# Fitting a minibinder to a DUF2218 domain-containing protein

The surface this binder covers is helical and rich in arginine and histidine, with a pair of phenylalanines forming a nonpolar patch among the charges. It belongs to the target, a DUF2218 domain-containing protein from Pseudomonadota.

Target sequence: MNQSISHIQTSKADRYLRQLCRHFSHKVPVAFDSQQGSISLPFGTCTLLAREGALTLTVSGNDIEKLEQVIGSHLERFAFRDALNVTWERTPKPLAQTVCKNQNIG

Starting minibinder, 79 residues: MTIKELLKEAERYFNELYKYFKEGNDDKFFKVLKKFLKQFPYYQNVIDNSKDISDIKEEAIDAAMELKIRREDYLEFQQ

This is the structural model for those sequences.
């Protein structure tokens, strides 16, 4: 498994994105604004998308179980008041050669 | 201070803020918050971006939890 996605329904999506990104920025490269974020861990990456009422977490890398555990447990701890249950859906990561086949897609 | 003492400090701030939040004791809540922000001015910007009193209180509790989690992680990784 190279990729996993979690969809969280919450009115605090932008807040949780900020909390996760701010927390990890002490240790690893992070870039974020109120709507999007990227956390570059040694064993993979997490991207975050905050939209009205939803937070989407996408993790990909060498140790997907650890990514799920680290990111998910931190979100659940930050969201202690909301009792979020972070669940993950494993997906195959698209191969680069498929992208080359569709060379004119923006 | 040892990392365990630092964690207890963060836990105390969080526990006090959350206690007074749940009790609706705004006087004590904001007294603790003022002390917290004086010691950890990093979180002042988070509070400054809040829209109203209720949002301020939630952001303050979340900031204290963030500090607690940072120190928990540091103890786990010893860094």
């Amino acid at each position: 498994m190279n990729q996993s996605i979690s969809h969280i329904q919450t009115s605090k999506a932008d807040r949780y994105l900020r909390q996760l990104c701010r927390h990890f920025s002490h240790k690893v490269p992070v870039a974020f604004d109120s709507q999007q974020g990227s956390i570059s861990l040694p064993f993979g990456t997490c991207t975050l998308l905050a939209r009205e009422g939803a937070l989407t977490l996408t993790v990909s890398g060498n140790d997907i179980e650890k990514l799920e555990q680290v990111i998910g447990s931190h979100l659940e701890r930050f969201a202690f008041r909301d009792a979020l249950n972070v669940t993950w859906e494993r997906t195959p990561k698209p191969l680069a050669q498929t992208v080359c086949k569709n060379q004119n897609i923006g | 201070m040892t990392i365990k003492e630092l964690l207890k400090e963060a836990e105390r701030y969080f526990n006090e803020l959350y206690k007074y939040f749940k009790e609706g004791n705004d006087d004590k809540f904001f007294k603790v918050l003022k002390k917290f922000l004086k010691q950890f001015p990093y979180y002042q910007n988070v509070i400054d971006n809040s829209k109203d009193i209720s949002d301020i209180k939630e952001e303050a509790i979340d900031a204290a939890m963030e500090l607690k989690i940072r120190r928990e992680d540091y103890l786990e990784f010893q860094q």

Binder helix 4 supplies most of the starting interface, with help from helices 1 and 3. Every structure and binding effect here is predicted by computation, and none is measured. Each design modifies the incumbent, the best design so far, and its substitutions carry forward only if it ranks higher.

## Design 1: I61V and I69V

What happens when I61V and I69V each remove a carbon from helix 4?

Prediction: The design ranks higher than the start and becomes the incumbent. Binder Val69 keeps isoleucine's packing against target Arg77 and Phe78, while Val61 now only grazes target Phe80. Binder Val46 gains contact with target Arg22. Smaller side chains may let the binder settle differently, but neither substitution can be credited alone.

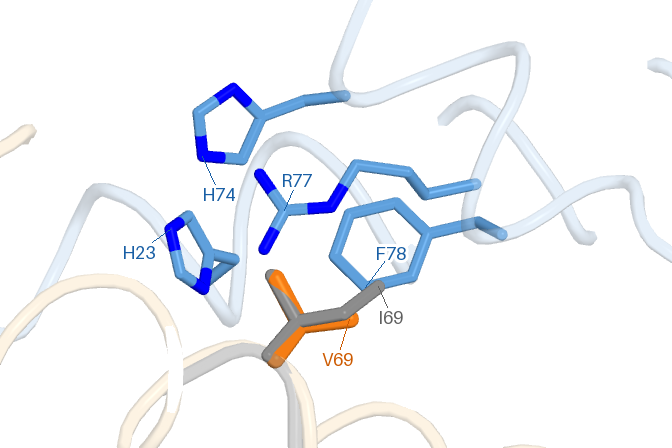
I69V beside target His23, His74, Arg77 and Phe78, with the old side chain gray, the new one orange and target residues blue. These views use one predicted model apiece and draw its polar contacts as dashes; some don't hold up in repeat predictions, and the text doesn't count them.

## Design 2: D62E and D73K

How does helix 4 fare with a longer acid, D62E, and a reversed charge, D73K?

Prediction: A much weaker binder is expected, with no reliable placement on the target. In the incumbent, Asp62 forms salt bridges with target Arg15 and Arg81, while Asp73 pairs with target Arg77 and hydrogen-bonds to His23 and His74. Lysine would plausibly be repelled there, though D62E may also contribute.

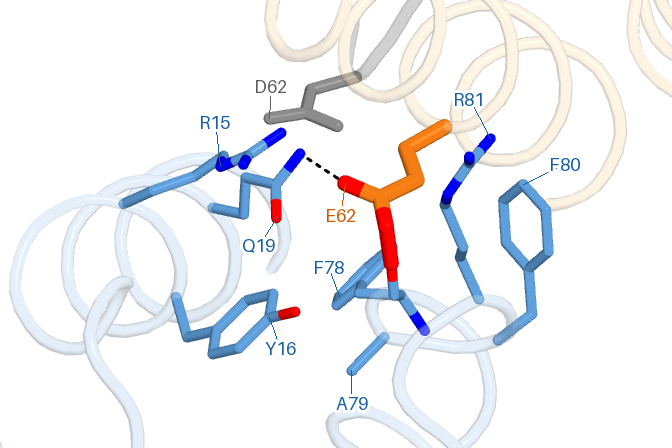
D62E near target Arg15, Gln19 and Arg81.

## Design 3: E66L and D73L

What if E66L and D73L exchange acids on helix 4 for leucines?

Prediction: The design ranks far lower, and its bound arrangement is uncertain. Leucine cannot reproduce the salt bridge from binder Glu66 to target Arg22, or that from binder Asp73 to target Arg77. Nonpolar side chains probably leave these charges poorly compensated.

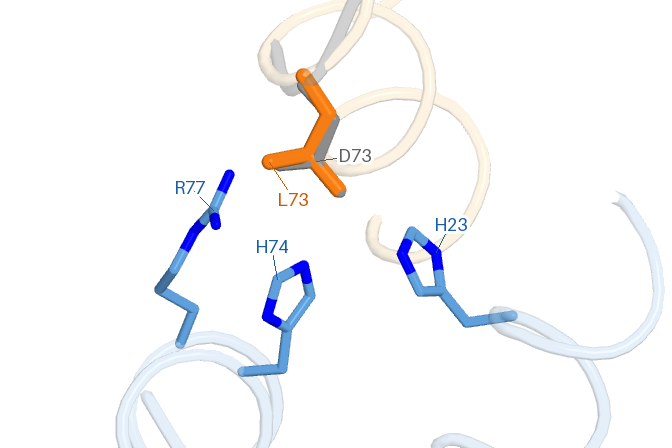
D73L, overlaid on the incumbent's pose, with target His23, His74 and Arg77.

## Design 4: D73Y

What does D73Y, an aromatic ring late in helix 4, do by itself?

Prediction: It is predicted to destabilize the complex greatly. Binder Tyr73 rests against target His23 and His74 but loses aspartate's hydrogen bonds to them and its salt bridge to Arg77. Binder Lys68 also ends up near the like charge of target Arg77. Ring packing appears a poor replacement for this polar network.

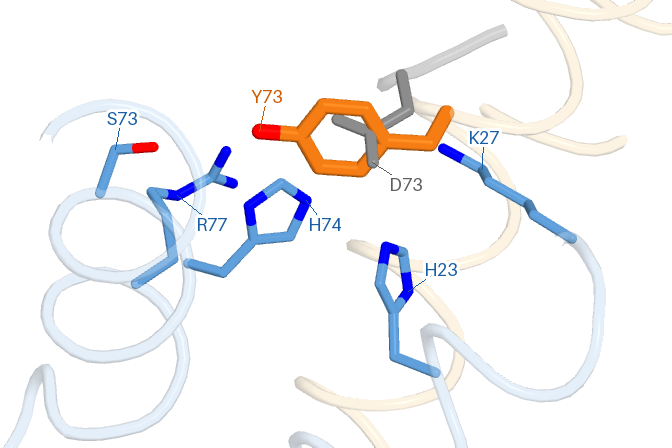
D73Y among target His23, Lys27, His74 and Arg77.

## Design 5: F14E and D55E

How do glutamates compare when introduced by F14E in helix 1 and D55E in helix 4?

Prediction: The design ranks lower. Binder Glu14 gains a salt bridge to target Arg81, but positions 14 and 18 of the binder both stop packing against target Phe80. Binder Glu55 loses aspartate's bridge to target Arg15. The new charge pair apparently cannot repay these losses.

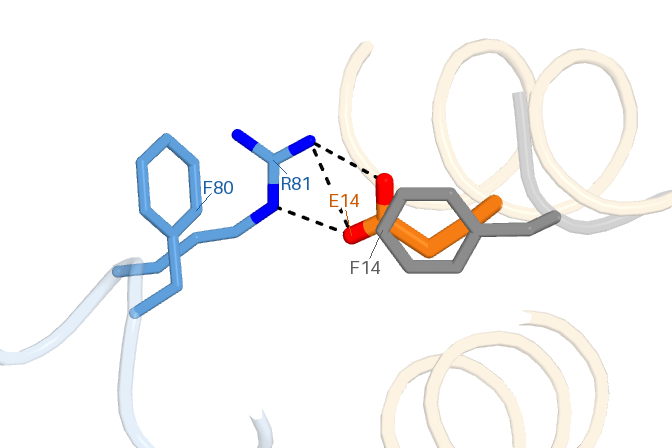
F14E beside target Phe80 and Arg81.

## Design 6: M65W and D73S

What follows when M65W enlarges one helix 4 side chain and D73S shrinks another?

Prediction: Binding is expected to be far weaker. Binder Trp65 retains methionine's contacts with target Phe78 and Phe80 and adds a hydrogen bond to the backbone of Arg77. Binder Ser73, however, scarcely reaches aspartate's former partners. That loss could explain the result, so tryptophan's own effect remains unknown.

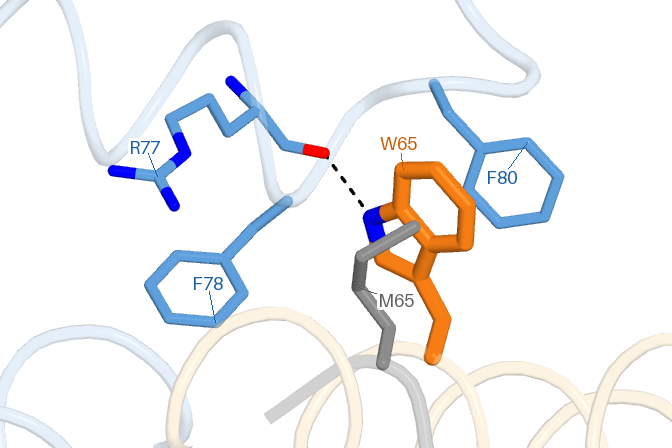
M65W with target Arg77, Phe78 and Phe80.

## Design 7: E59N

What is the effect of E59N, a shorter, neutral side chain on helix 4?

Prediction: The substitution is predicted to stabilize the complex and joins I61V and I69V in the incumbent. Binder Glu59's salt bridges to target Arg15 and Arg18 give way to a hydrogen bond from Asn59 to Arg15. Binder Glu66 gains a hydrogen bond to target Gln19, while binder Tyr18 leaves target Arg81. These exchanges do not clearly explain the gain; less repulsion among the helix's acids is one possibility.

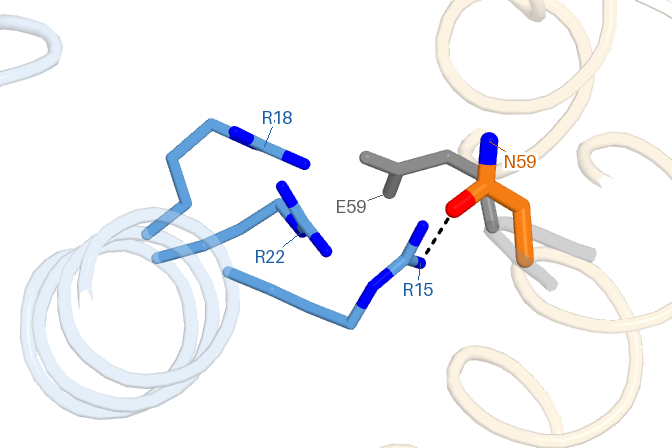
E59N near target Arg15, Arg18 and Arg22.

## Design 8: V61Y and R70L

Where does a design with V61Y and R70L on helix 4 rank?

Prediction: It ranks far lower. Binder Tyr61 keeps valine's contacts with target Phe80 and Arg81 and hydrogen-bonds to the latter, while binder position 70 shifts from target His26 to His23 and Lys27. Polar links disappear elsewhere, including those from binder Asp62 to target Arg81 and binder Glu66 to target Gln19. The new packing may come at its neighbors' expense.

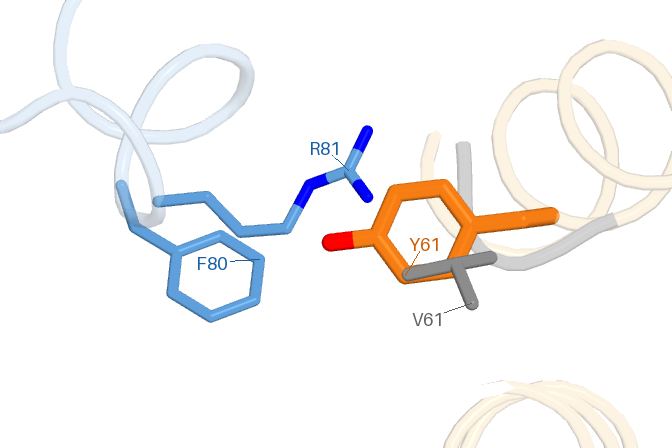
V61Y next to target Phe80 and Arg81.

## Design 9: F14H and D55R

What comes of combining F14H in helix 1 with D55R in helix 4?

Prediction: This is expected to be a much weaker binder. Binder His14 still meets target Phe80, though with a more polar ring. Binder Arg55 loses the salt bridge to target Arg15 and finds no lasting partner. Charge reversal is a likely cause, but it is not tested separately.

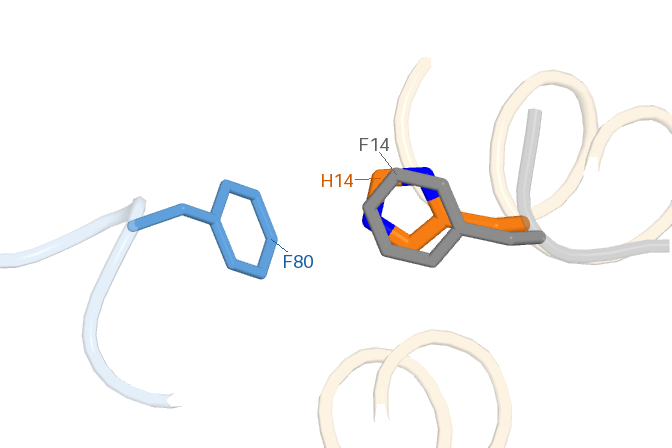
F14H beside target Phe80.

## Design 10: E58Y and M65S

How does the complex respond to E58Y and M65S, both on helix 4?

Prediction: Severe destabilization is predicted, and no dependable bound structure emerges. The incumbent's Glu58 pairs with target Lys12 and Arg81, and its Met65 lies against target Arg77, Phe78 and Phe80. Tyrosine lacks the charge and serine the nonpolar reach, so both kinds of contact probably suffer.

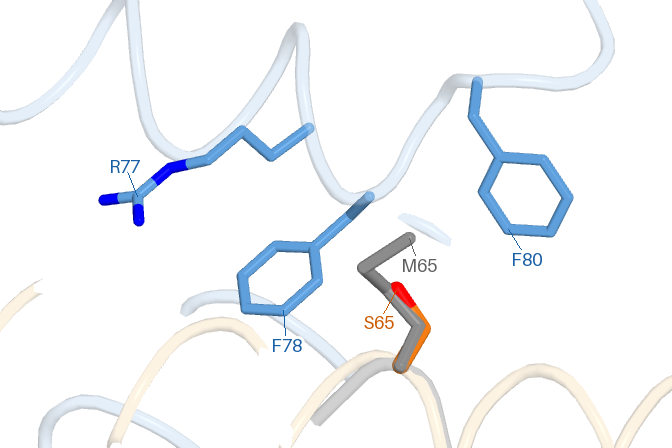
M65S, superimposed on the incumbent's pose, with target Arg77, Phe78 and Phe80.

## Design 11: Y42F and R70Y

What if Y42F removes a hydroxyl from helix 3 while R70Y adds a ring to helix 4?

Prediction: The pair ranks lower. Binder Phe42 contacts target Arg22 and His26 but cannot make tyrosine's hydrogen bond to His26. Binder Tyr70 keeps contact with target His26 and adds His23. The missing hydrogen bond may matter more than the added packing.

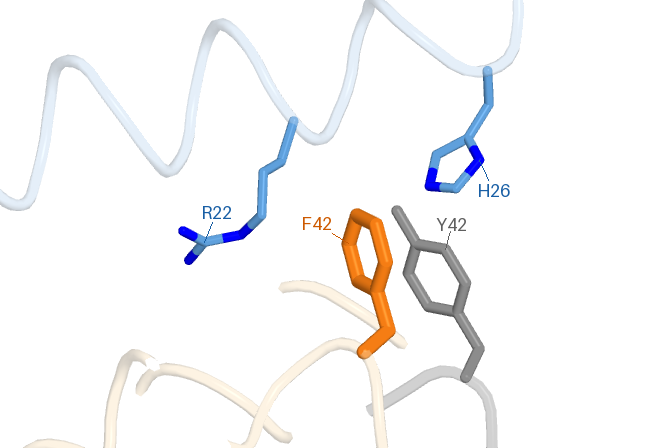
Y42F with target Arg22 and His26.

## Design 12: V46A and D73N

What results from V46A in helix 3 together with D73N in helix 4?

Prediction: A weaker binder is expected. Binder Ala46 only brushes target Arg22, where valine fits closely. Binder Asn73 retains a hydrogen bond to target His74, but loses the one to His23 and the salt bridges to Lys27 and Arg77. Asparagine resembles aspartate in shape, which suggests that charge matters here, although V46A may share the cost.

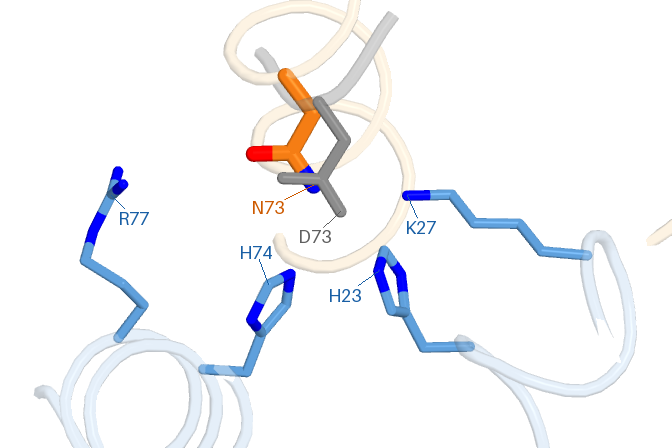
D73N among target His23, Lys27, His74 and Arg77.

## Design 13: R70A

What happens when R70A cuts a long helix 4 side chain down to a methyl group?

Prediction: The ranking is about the same, so the incumbent stays. Binder Arg70 lies against target His26, whereas Ala70 makes only glancing contact with target His23. Arginine's packing here seems to contribute little overall.

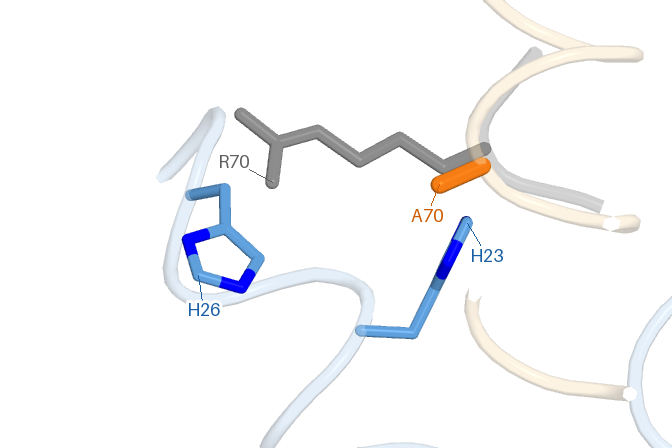
R70A near target His23 and His26.

## Design 14: M65Y and V69H

How do the polar rings of M65Y and V69H fare on helix 4?

Prediction: They are predicted to destabilize the complex substantially. Both binder positions lose contact with target Phe78, although Tyr65 still meets Arg77 and Phe80, and His69 still meets Arg77. Binder Glu66 also loses its hold on target Gln19. Aliphatic side chains may fit around target Phe78 better than these rings do.

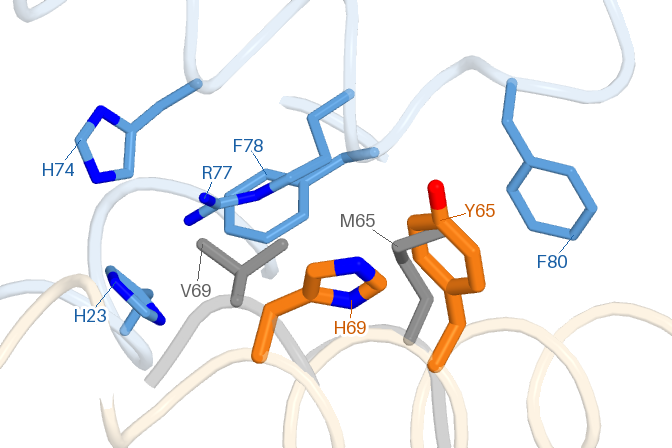
M65Y and V69H with target Arg77, Phe78 and Phe80.

## Design 15: M65L and Y74E

How do a branched side chain, M65L, and an added acid, Y74E, fare on helix 4?

Prediction: The design is expected to be a stronger binder, and both substitutions enter the incumbent. Binder Leu65 keeps methionine's contacts with target Phe78 and Phe80 but not Arg77. Binder Tyr18 regains target Arg81, while binder Val61 leaves target Phe80. Neither tyrosine nor glutamate at binder position 74 steadily touches the target. Leucine may suit the nonpolar patch, or the extra negative charge may complement the basic surface; their effects cannot be separated.

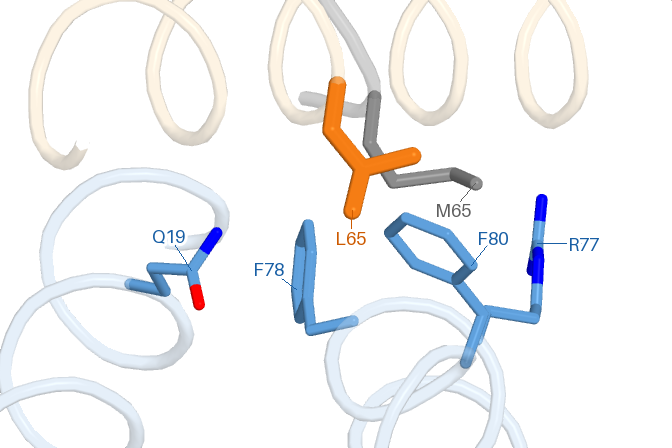
M65L with target Gln19, Arg77, Phe78 and Phe80.

## Design 16: D73Y

What does D73Y do in helix 4 of this updated incumbent?

Prediction: It again ranks far lower. Binder Asp73 links to target His23, Lys27, His74 and Arg77, whereas Tyr73 merely skims His23. The same result in a different background strengthens the inference that this site prefers a small acid.

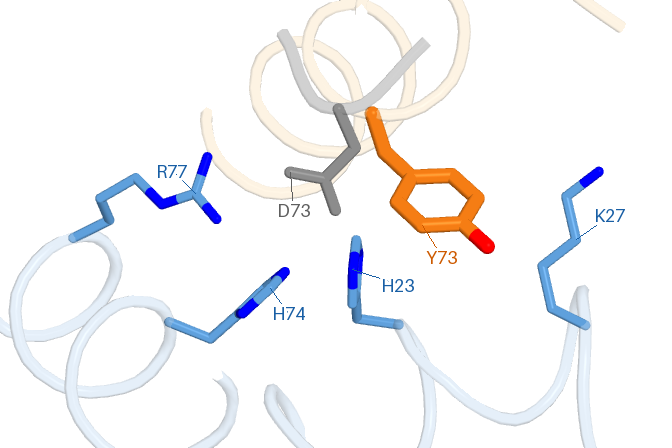
D73Y beside target His23, Lys27, His74 and Arg77.

## Design 17: N49G

What is the effect of placing glycine in helix 3 through N49G?

Prediction: Expected binding is essentially unchanged, and the incumbent is kept. Binder position 49 has no persistent target contact before or after. Glycine can loosen a helix, but no such penalty is evident here.

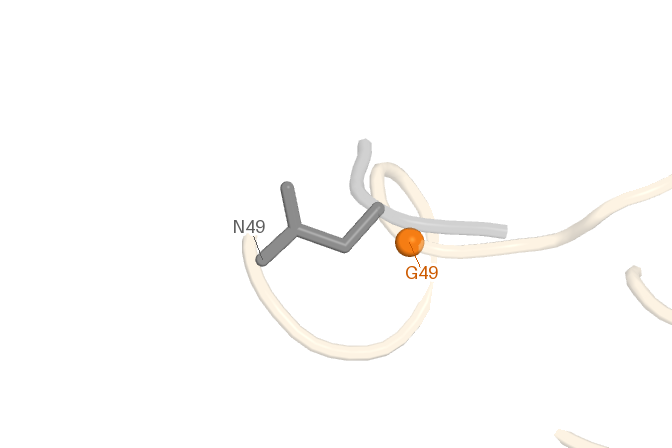
N49G, with no target residue near enough to draw.

## Design 18: Y18R and D62T

What follows from pairing Y18R in helix 1 with D62T in helix 4?

Prediction: The complex is predicted to be far less stable. Binder Arg18 keeps tyrosine's contact with target Phe80 but not Arg81. Binder Thr62 still meets target Gln19 but loses the salt bridge to Arg15. Both substitutions make the binder more positive, which probably suits this arginine-rich surface poorly.

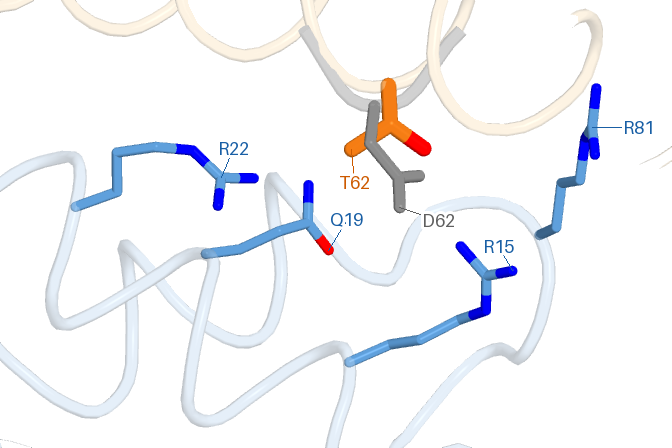
D62T near target Arg15, Gln19, Arg22 and Arg81.

## Design 19: F40Y

What happens when F40Y adds a hydroxyl in a binder loop?

Prediction: The design ranks about level with the incumbent and is not adopted. Neither Phe40 nor Tyr40 of the binder makes lasting contact with the target, which probably explains the indifference.

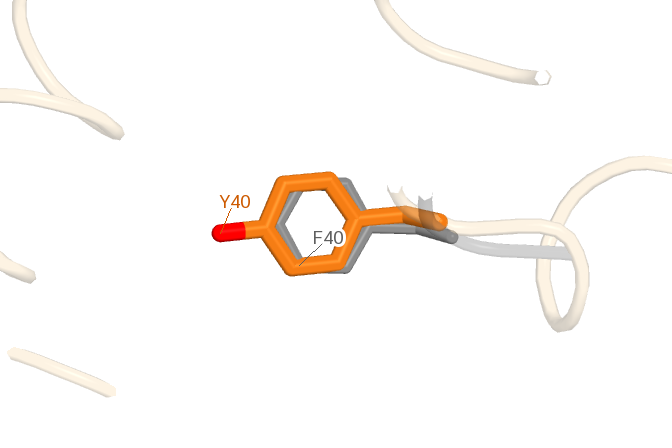
F40Y, with no target residue within drawing range.

## The resulting binder

Design 15 is the overall best and ranks far higher than the start. It carries E59N, I61V, M65L, I69V and Y74E.

Final sequence: MTIKELLKEAERYFNELYKYFKEGNDDKFFKVLKKFLKQFPYYQNVIDNSKDISDIKENAVDAALELKVRREDELEFQQ

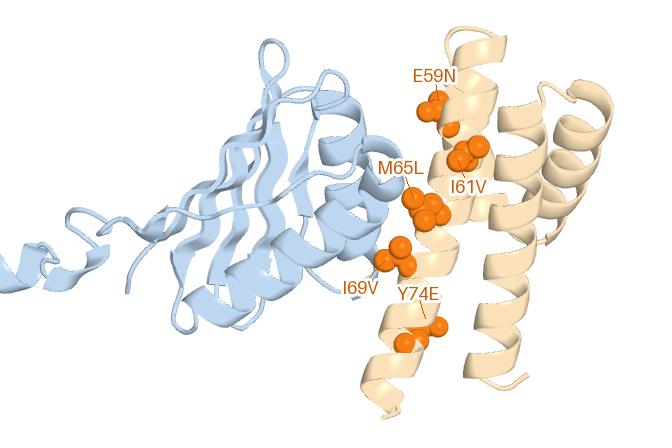
The whole final complex, with the target pale blue, the binder pale orange and side chains that differ from the start as orange spheres.

## What this target wants from a binder

The predictions favor a helix that presents acids to the target's basic residues. The clearest case is binder Asp73, which engages target His23, Lys27, His74 and Arg77. Every design replacing it ranks lower, though only tyrosine is tested alone. Binder Asp55 and Asp62 pair with target Arg15, binder Glu58 with target Arg81, and binder Glu66 with target Arg22; support for keeping these comes from paired substitutions. Binder Glu72 also bridges to target Arg77 but is untested. A salt bridge is not always preferred, since neutral asparagine outranks glutamate at binder position 59.

Around target Phe78 and Phe80, the predictions favor modest aliphatic side chains, Leu65 and Val69 on the binder, with its aromatic Phe14 and Tyr18 also covering Phe80. From helix 3, binder Tyr42 and Val46 meet target His26 and Arg22, respectively. Binder positions 40, 49 and 70 tolerate tyrosine, glycine and alanine, respectively.

The predictions disfavor designs that remove or reverse the charge at binder positions 55, 58, 62, 66 or 73, even when new packing appears. Designs with rings at binder positions 61, 65 or 69 also rank far lower, although each carries a second substitution that may share responsibility.